# Mutating a nanobody against a NUDIX domain-containing protein

The target is a NUDIX domain-containing protein from Chloroflexota.

Target sequence: MDQGGGRTWDGRPVSPEPPYGATVVVYRRGVGGVEFLVLHRAHEGVGYEGEWAWTPPSGARYPGEPIEECAARELREETGLTLPLERTGYGDERWYVYMAEAEPGDEVRLGEEHDRCEWVGAEEAIRRCLPEQVSAPLRSVARDLEVDGC

Starting nanobody, numbered sequentially along the chain: EVQLVESGGGLVQPGGSLRLSCAASGVISGLDVAGWFRQAPGKGREFVATHVRIGGSVRTNYADSVKGRFTISRDNAGNSVYLQMNSLRAEDTAVYYCLFGPLVFGVWIEEDGYWGQGTQVTVSS

Predicted complex (target, then binder):
């Protein structure tokens, strides 16, 4: 077998070449400090709070899709938002992490894969978003924003 | 280390049935994907079915060519995955490989999986 790619949990093909997907850590600055957008996945039901229940916007790269377009597309599909994306140094060669600043007035419009979303502070985002692969980019971006005088 | 042993292959007439089994030895914790691929002579390895544990739920996925005829299942402990193949056709002739692999950000990558040695299924009159 030549290099194969992968598949999503629901069976869709993923790029055979890394990176296989991207996460977009969306934050906003409010009166009470920095908040992060976290999305609740619909397919385990509204009461599920375990691993992979809450994530930032994220998704897999289609075969042949540039990774920057993947990140923007996933953000738009999952939240309705179009925001300038900044590539972070977090993640790895297999999964890129971007960050994006939203304005407090930006309205989130969820796609069908998610049933609710929340804007939460860093500690709550990190606690809620499991496993470590989900929370690590959040922790890293939150630390950077805190150091920059947030 | 995880090792996989397939069984259940064989020779069957068109329209017949076979049940493939794959037993994993070793620690399978974190291997939320189990599945089957096949490879016919002169072709690349093709997806057949996956059984994905995600959150508290199960998702099964099938190639279009086998939907309605093949059923994937996995025992409660998760050490074995099965493929019930009904209404077999000549084009189902292939070596069938089982796999177990991790699911990361909702994605599994074939090179991260553990693969069996394969079991031959031959559908012939």
């Amino acid at each position: 077998m030549d290099q194969g790619g992968g598949r999503t949990w629901d069976g869709r093909p993923v790029s055979p070449e890394p990176p296989y997907g991207a996460t977009v850590v969306v934050y906003r600055r409010g009166v009470g400090g920095v908040e992060f957008l976290v999305l609740h996945r619909a397919h385990e039901g509204v009461g599920y709070e375990g691993e992979w229940a809450w994530t930032p916007p994220s998704g897999a790269r289609y075969p042949g899709e540039p990774i920057e377009e993947c990140a923007a597309r996933e953000l738009r599909e999952e939240t309705g938002l179009t925001l300038p994306l900044e590539r972070t140094g977090y993640g790895d060669e297999r999964w890129y992490v971007y960050m994006a600043e939203a304005e407090p007035g930006d309205e989130v419009r969820l796609g069908e894969e998610h049933d609710r979303c929340e804007w939460v502070g860093a500690e709550e985002a990190i606690r809620r978003c499991l496993p470590e692969q989900v929370s690590a980019p959040l922790r890293s971006v939150a630390r950077d924003l805190e150091v920059d005088g947030c | 280390e995880v090792q996989l042993v397939e069984s259940g292959g064989g020779l069957v007439q068109p329209g017949g049935s076979l049940r493939l089994s794959c037993a994993a030895s070793g620690v399978i914790s974190g291997l939320d994907v189990a599945g089957w691929f096949r490879q016919a002579p002169g072709k690349g390895r093709e997806f057949v079915a996956t059984h994905v544990r995600i959150g508290g739920s199960v998702r099964t996925n099938y190639a279009d060519s086998v939907k309605g005829r093949f059923t994937i299942s996995r025992d409660n402990a998760g050490n074995s995955v099965y493929l019930q193949m009904n209404s077999l056709r000549a084009e189902d002739t292939a070596v069938y490989y089982c796999l177990f692999g991790p699911l990361v950000f909702g994605v599994w990558i074939e090179e991260d999986g553990y693969w069996g040695q394969g079991t031959q299924v031959t559908v012939s009159s």

None of these binders has been made or assayed; every structure and binding effect is a computed prediction.

## Round 1

Problem: The binder's Ile54, in CDR2, rests on target Trp9 and His43, while its CDR3 Phe105 meets target Trp52, Trp95, Gln133 and Val134. What do p.Ile54Phe and p.Phe105Leu do together?

Solution: The modelled interaction gets stronger, and this becomes the parent sequence. Phe54 lies against target Trp9, Arg41 and Trp52. Leu105 gives up Val134 but adds a hydrogen bond from its backbone to Gln133. A flat ring plausibly suits the tryptophans and arginine, though either mutation could explain the gain.

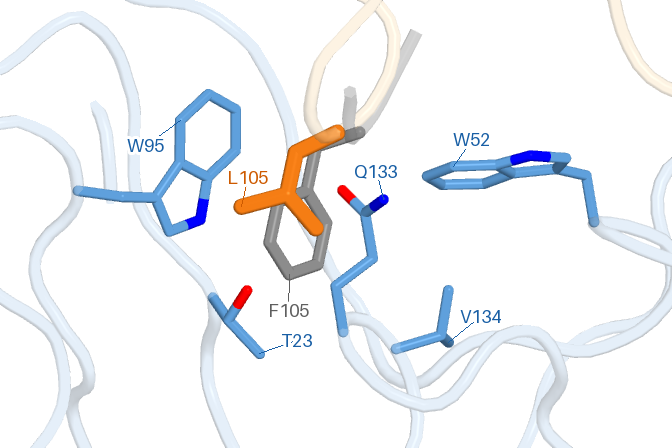
Position 105 in p.Phe105Leu near target Trp52, Trp95 and Gln133, with the old side chain gray, the new one orange and target residues blue. Throughout, dashed lines are the polar contacts of just the one model drawn; the text goes by what most predictions agree on, which may be fewer bonds.

## Round 2

Problem: Binder Phe54 contacts target Trp9, Arg41 and Trp52, and the backbone of binder Gly56 hydrogen-bonds to target Tyr48. How do p.Phe54Ser and p.Gly56Ser fare?

Solution: The modelled interaction becomes far weaker, so the parent sequence stays. Ser54 hydrogen-bonds to target Glu44, which Ser56 only grazes, and binder Leu105 loses target Gln133. A small hydroxyl probably cannot replace the ring's broad contact.

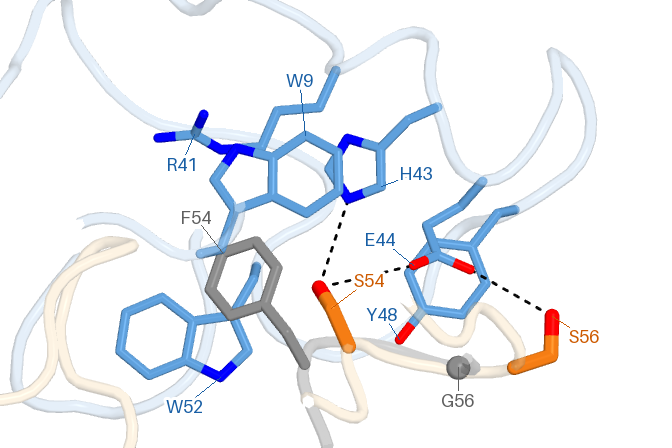
Mutations p.Phe54Ser and p.Gly56Ser among target Trp9, Glu44, Tyr48 and Trp52.

## Round 3

Problem: Binder Phe54 sits on target Trp9, Arg41 and Trp52. In CDR3, Glu110 touches target Gly4 and pairs backbones with target Gly5. What follows from p.Phe54Ser with p.Glu110Leu?

Solution: Again the modelled interaction is much weaker, and both are discarded. No reliable pose emerges, so new contacts cannot be read. Ser54, shared with round 2, is the natural suspect.

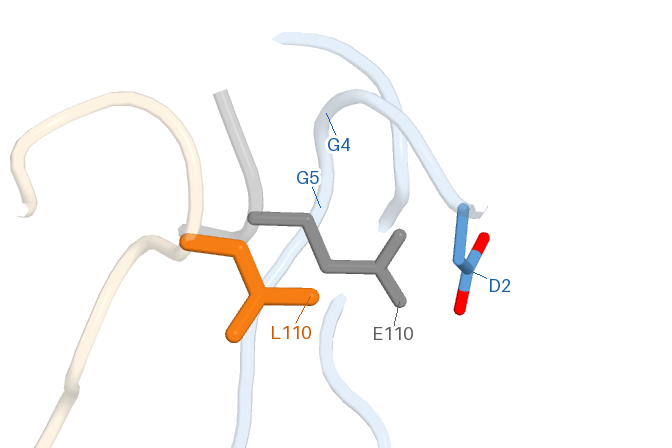
Mutation p.Glu110Leu beside target Asp2, Gly4 and Gly5.

## Round 4

Problem: Binder Gly56 bonds through its backbone to target Tyr48, and binder Leu105 contacts target Trp52, Trp95 and Gln133. What happens with p.Gly56Ala and p.Leu105Phe?

Solution: The pair weakens the modelled interaction and is dropped. Ala56's backbone bonds to target Glu44 instead. Phe105 adds target Ser58 and Val134 but lacks the hydrogen bond to Gln133. Either shifted bond might matter more than the added packing.

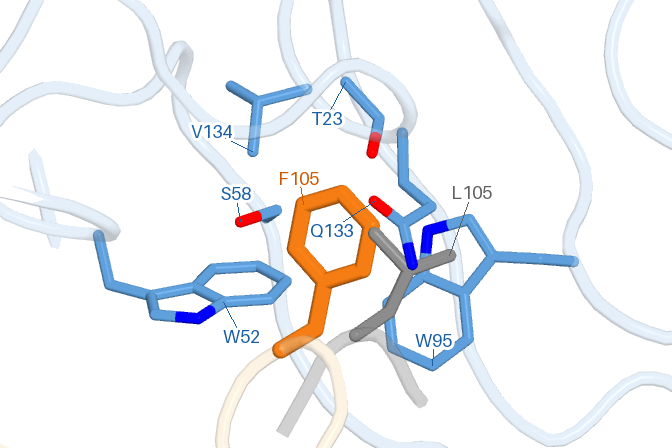
Mutation p.Leu105Phe with target Trp52, Ser58, Trp95, Gln133 and Val134.

## Round 5

Problem: Arg59, in the binder's CDR2, lies against target Trp9 and Asp10. What does p.Arg59Trp do alone?

Solution: It strengthens the modelled interaction and joins the parent sequence. Trp59 keeps both contacts and reaches target His43. Arginine formed no salt bridge with Asp10, so its charge was probably worth less than an indole spanning two target rings.

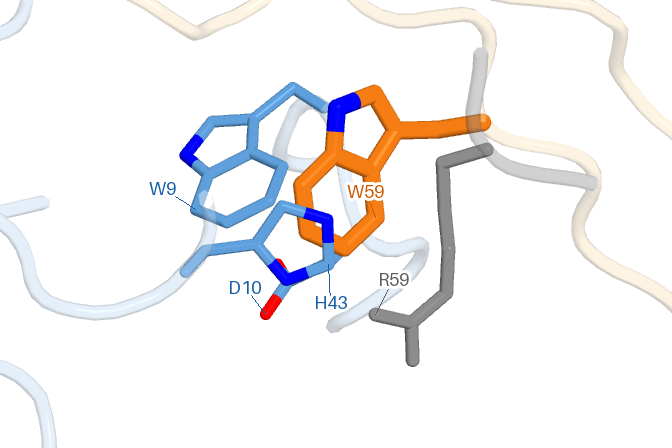
Mutation p.Arg59Trp next to target Trp9, Asp10 and His43.

## Round 6

Problem: The binder's CDR2 Ser57 hydrogen-bonds to target Glu44, and its CDR3 Asp112 forms a salt bridge with target Arg94. Where do p.Ser57Ala and p.Asp112Tyr lead?

Solution: They lead to a far weaker modelled interaction, and neither is kept. Ala57 hardly reaches Glu44, and binder Trp59 leaves target Asp10. Tyr112 hydrogen-bonds to target Tyr20 and leans on Arg94, but cannot pair with its charge. Either lost polar link could be responsible.

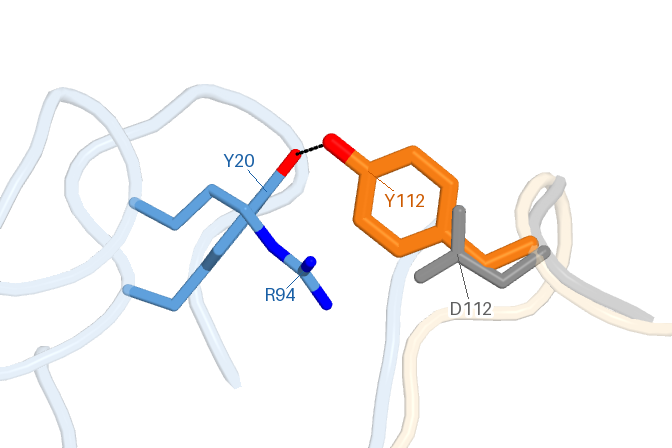
Mutation p.Asp112Tyr beside target Tyr20 and Arg94.

## Round 7

Problem: In the parent sequence's CDR2, Gly55 now makes the backbone hydrogen bond to target Tyr48, which Gly56 merely brushes. What is the effect of p.Gly55Ile with p.Gly56Asn?

Solution: The modelled interaction gets weaker, leaving the parent sequence unchanged. Both new residues hydrogen-bond to target Glu44, and Ile55 rests on Tyr48. Binder Phe54 trades target Trp52 for His43 and Glu44, while binder Trp59 loses His43 and Ser57 bonds to its backbone instead of to Glu44. The added side chains seem to pull the loop out of place.

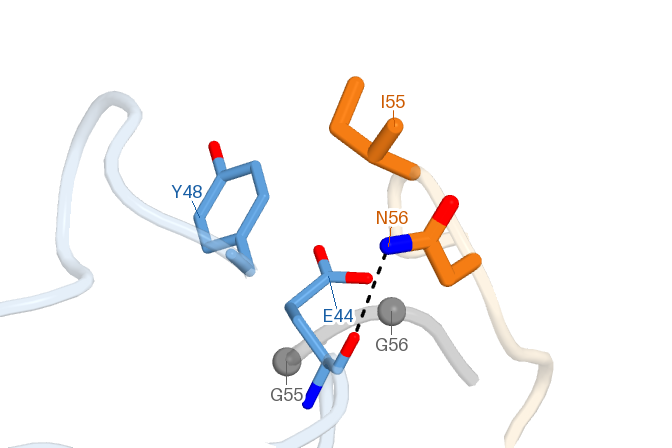
Mutations p.Gly55Ile and p.Gly56Asn near target Glu44 and Tyr48, with the old binder overlaid on the new pose.

## Round 8

Problem: The same binder glycines border target Tyr48, Gly55 by a backbone hydrogen bond and Gly56 by a faint touch. What about p.Gly55Trp and p.Gly56Val?

Solution: This time the modelled interaction weakens sharply, and the glycines stay. Trp55 contacts target Glu51 and Trp52, and Val56 meets target Glu44 and Tyr48. However, the bond to Tyr48 disappears, as does binder Trp59's contact with target Asp10. The loop may need backbone shapes that glycine adopts most easily.

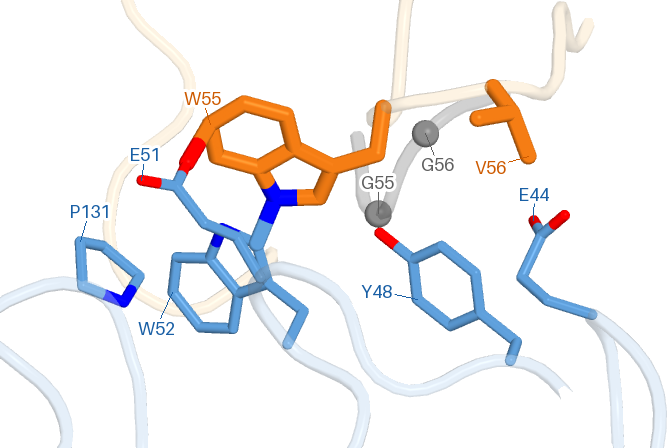
Mutations p.Gly55Trp and p.Gly56Val among target Glu44, Tyr48, Glu51 and Trp52.

## Round 9

Problem: The binder's CDR2 Val52 touches target Trp9, and its CDR3 Ile109 touches target Tyr20. How does the complex respond to p.Val52Arg and p.Ile109Phe?

Solution: A much weaker modelled interaction rules out the pair. The predicted pose is too uncertain to show contacts. Crowding by either larger residue, or a buried charge at position 52, is only a guess.

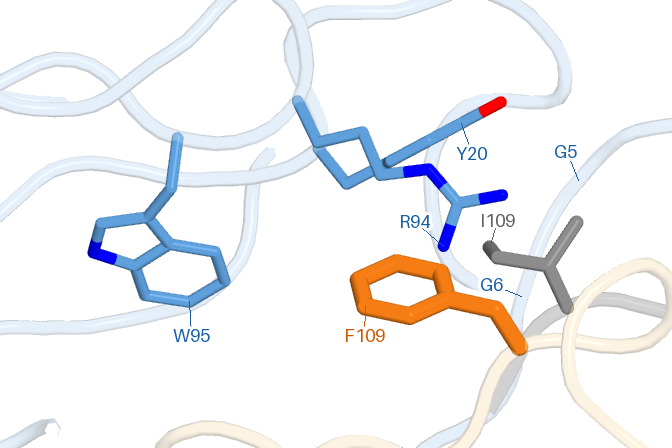
Mutation p.Ile109Phe near target Gly6, Tyr20, Arg94 and Trp95.

## Round 10

Problem: Binder Ser57 hydrogen-bonds to target Glu44. What comes of p.Ser57Thr?

Solution: The modelled interaction is about the same, and serine remains. Thr57 rests against Glu44 without the hydrogen bond. Binder Gly56 gains a backbone bond to Glu44, while binder Gly55 loses its bond to target Tyr48. These exchanges may cancel, suggesting that the serine's bond is replaceable.

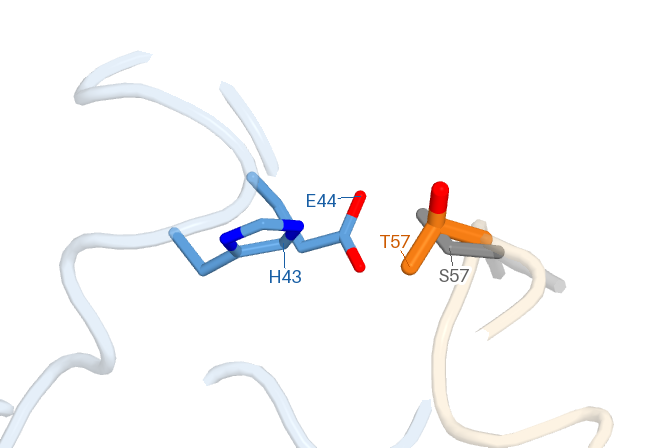
Mutation p.Ser57Thr beside target His43 and Glu44.

## Round 11

Problem: Binder Phe54 lies on target Trp9 and Trp52, and CDR3 Val107 on target Val14 and Trp95. What do p.Phe54Thr and p.Val107Thr bring?

Solution: The modelled interaction ends up far weaker, so neither is carried forward. Thr54 only skims target His43 and Glu44, and Thr107 keeps Val14 but loses Trp95. The links from binder Trp59 to target Asp10 and from binder Leu105's backbone to target Gln133 also go. Both hydroxyls probably suit these tryptophan surfaces poorly.

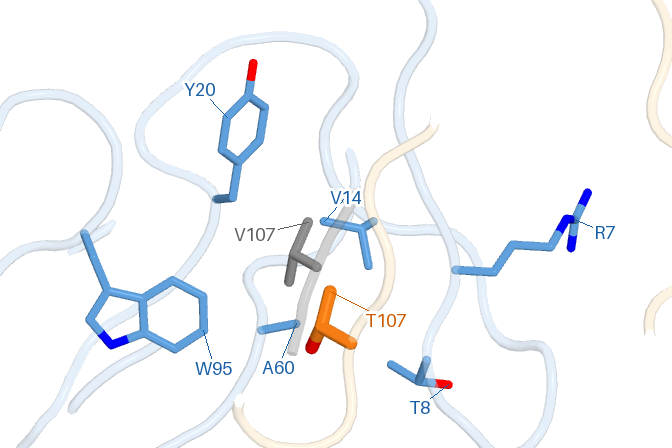
Mutation p.Val107Thr with target Val14, Tyr20 and Trp95.

## Round 12

Problem: In the binder's CDR3, Glu111 scarcely touches target Tyr20, while Asp112 pairs with target Arg94. What results from p.Glu111Asp and p.Asp112Arg?

Solution: The modelled interaction loses a great deal of strength, and the parent sequence stands. Asp111 makes only glancing contacts, and binder Trp59 slips off target Asp10. Arg112 puts a positive charge against Arg94. Repulsion replacing attraction is the likely cause, consistent with the lost salt bridge in round 6.

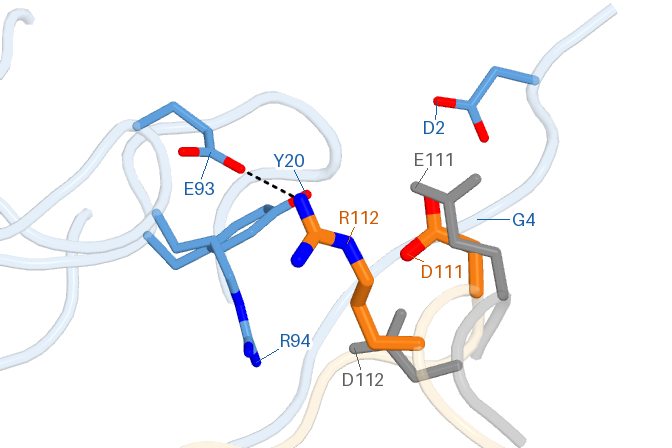
Mutations p.Glu111Asp and p.Asp112Arg near target Gly4, Tyr20 and Arg94.

## Round 13

Problem: The binder's CDR3 Val104 just grazes target Gln133. Its neighbour Leu105 contacts target Trp95 and bonds to Gln133 through the backbone. How do p.Val104Tyr and p.Leu105Met perform?

Solution: The modelled interaction grows stronger, and both enter the parent sequence. Tyr104 lies on Trp95 and hydrogen-bonds to target Asp92. Met105 keeps leucine's contacts and also reaches target Trp52. This apparently outweighs binder Trp59 leaving target Asp10 and binder Leu103 leaving target Trp9. Tyrosine's reach and methionine's flexibility may both help, but their shares cannot be separated.

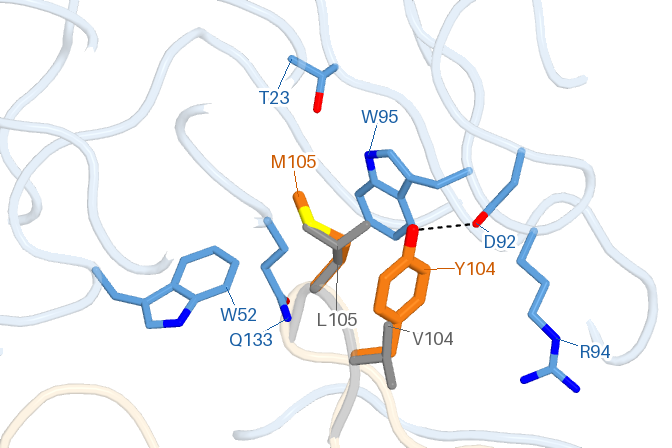
Mutations p.Val104Tyr and p.Leu105Met among target Trp52, Asp92, Trp95 and Gln133.

## Round 14

Problem: Binder Ile109 rests on target Tyr20. What does p.Ile109Val do?

Solution: It leaves the modelled interaction essentially unchanged, and isoleucine is retained. Val109 still meets Tyr20 and also touches target Gly6. Either branched, nonpolar side chain seems sufficient.

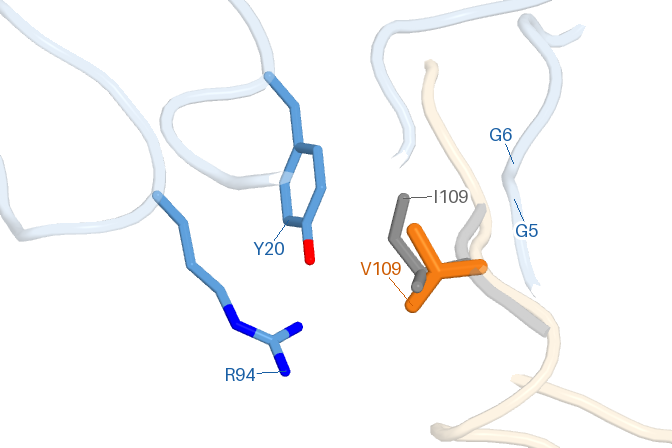
Mutation p.Ile109Val beside target Gly6 and Tyr20.

## Round 15

Problem: Binder Trp59 spans target Trp9 and His43, and binder Met105 contacts target Trp52, Trp95 and Gln133. What happens under p.Trp59Arg and p.Met105Phe?

Solution: The modelled interaction weakens, so the parent sequence holds. Arg59 exchanges His43 for target Asp10. Phe105 keeps methionine's partners, including the backbone bond to Gln133. Round 5 points to the lost tryptophan as the likely cost, and these contacts show no clear penalty for phenylalanine.

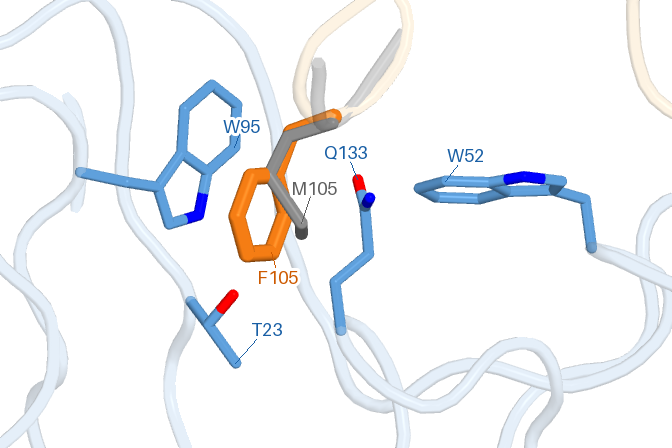
Mutation p.Met105Phe with target Trp52, Trp95 and Gln133.

## Round 16

Problem: Binder Gly56 has a backbone hydrogen bond to target Tyr48. In CDR3, Trp108 lies along target Arg7, and their backbones pair. What do p.Gly56Arg and p.Trp108Asp produce?

Solution: The modelled interaction gets far weaker, and both are set aside. The binder takes a different pose, with Arg56 forming a salt bridge to target Glu112 and Asp108 hardly meeting target Arg7 or Trp9. Losing the indole and its backbone pairing may unseat CDR3, although Arg56 could also drive the move.

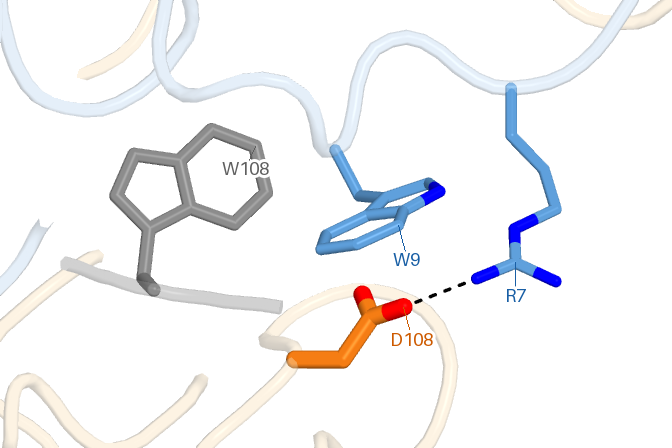
Mutation p.Trp108Asp near target Arg7 and Trp9, with the old binder overlaid on the new pose.

## What this target wants from a binder

The best design comes from round 13 and differs from the start by p.Ile54Phe, p.Arg59Trp, p.Val104Tyr and p.Phe105Met. Its modelled interaction is far stronger than the starting one, and its interface is predicted with confidence.

Final sequence: EVQLVESGGGLVQPGGSLRLSCAASGVISGLDVAGWFRQAPGKGREFVATHVRFGGSVWTNYADSVKGRFTISRDNAGNSVYLQMNSLRAEDTAVYYCLFGPLYMGVWIEEDGYWGQGTQVTVSS

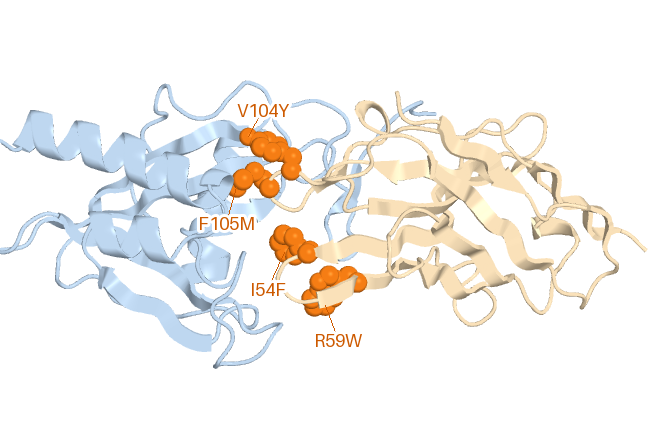
The final complex, with the target pale blue, the binder pale orange and side chains that differ from the start as orange spheres.

The predictions favor surrounding target Trp9 with nonpolar binder residues: Val52 and the aromatic Phe54 and Trp59. Only Trp59's benefit was shown by a lone mutation. Around target Trp95, they favor binder Tyr104, whose hydroxyl reaches target Asp92, alongside a flexible Met105 and a nonpolar Val107.

They also favor preserving the backbone pairing of binder Gly106, Trp108 and Glu110 with target Trp9, Arg7 and Gly5, respectively, and an acidic binder residue at 112 facing target Arg94. In the framework, binder Phe47 rests on target Arg7 and Asn61 bonds to the backbone of target Trp9, though neither was varied. Binder position 57 accepts serine or threonine, and 109 accepts isoleucine or valine.

The predictions argue against small polar residues at binder position 54, replacing the glycines at 55 and 56, removing the tryptophan at 108, and losing or reversing the charge at 112. These warnings all come from paired mutations, so the blame on any one position remains an inference.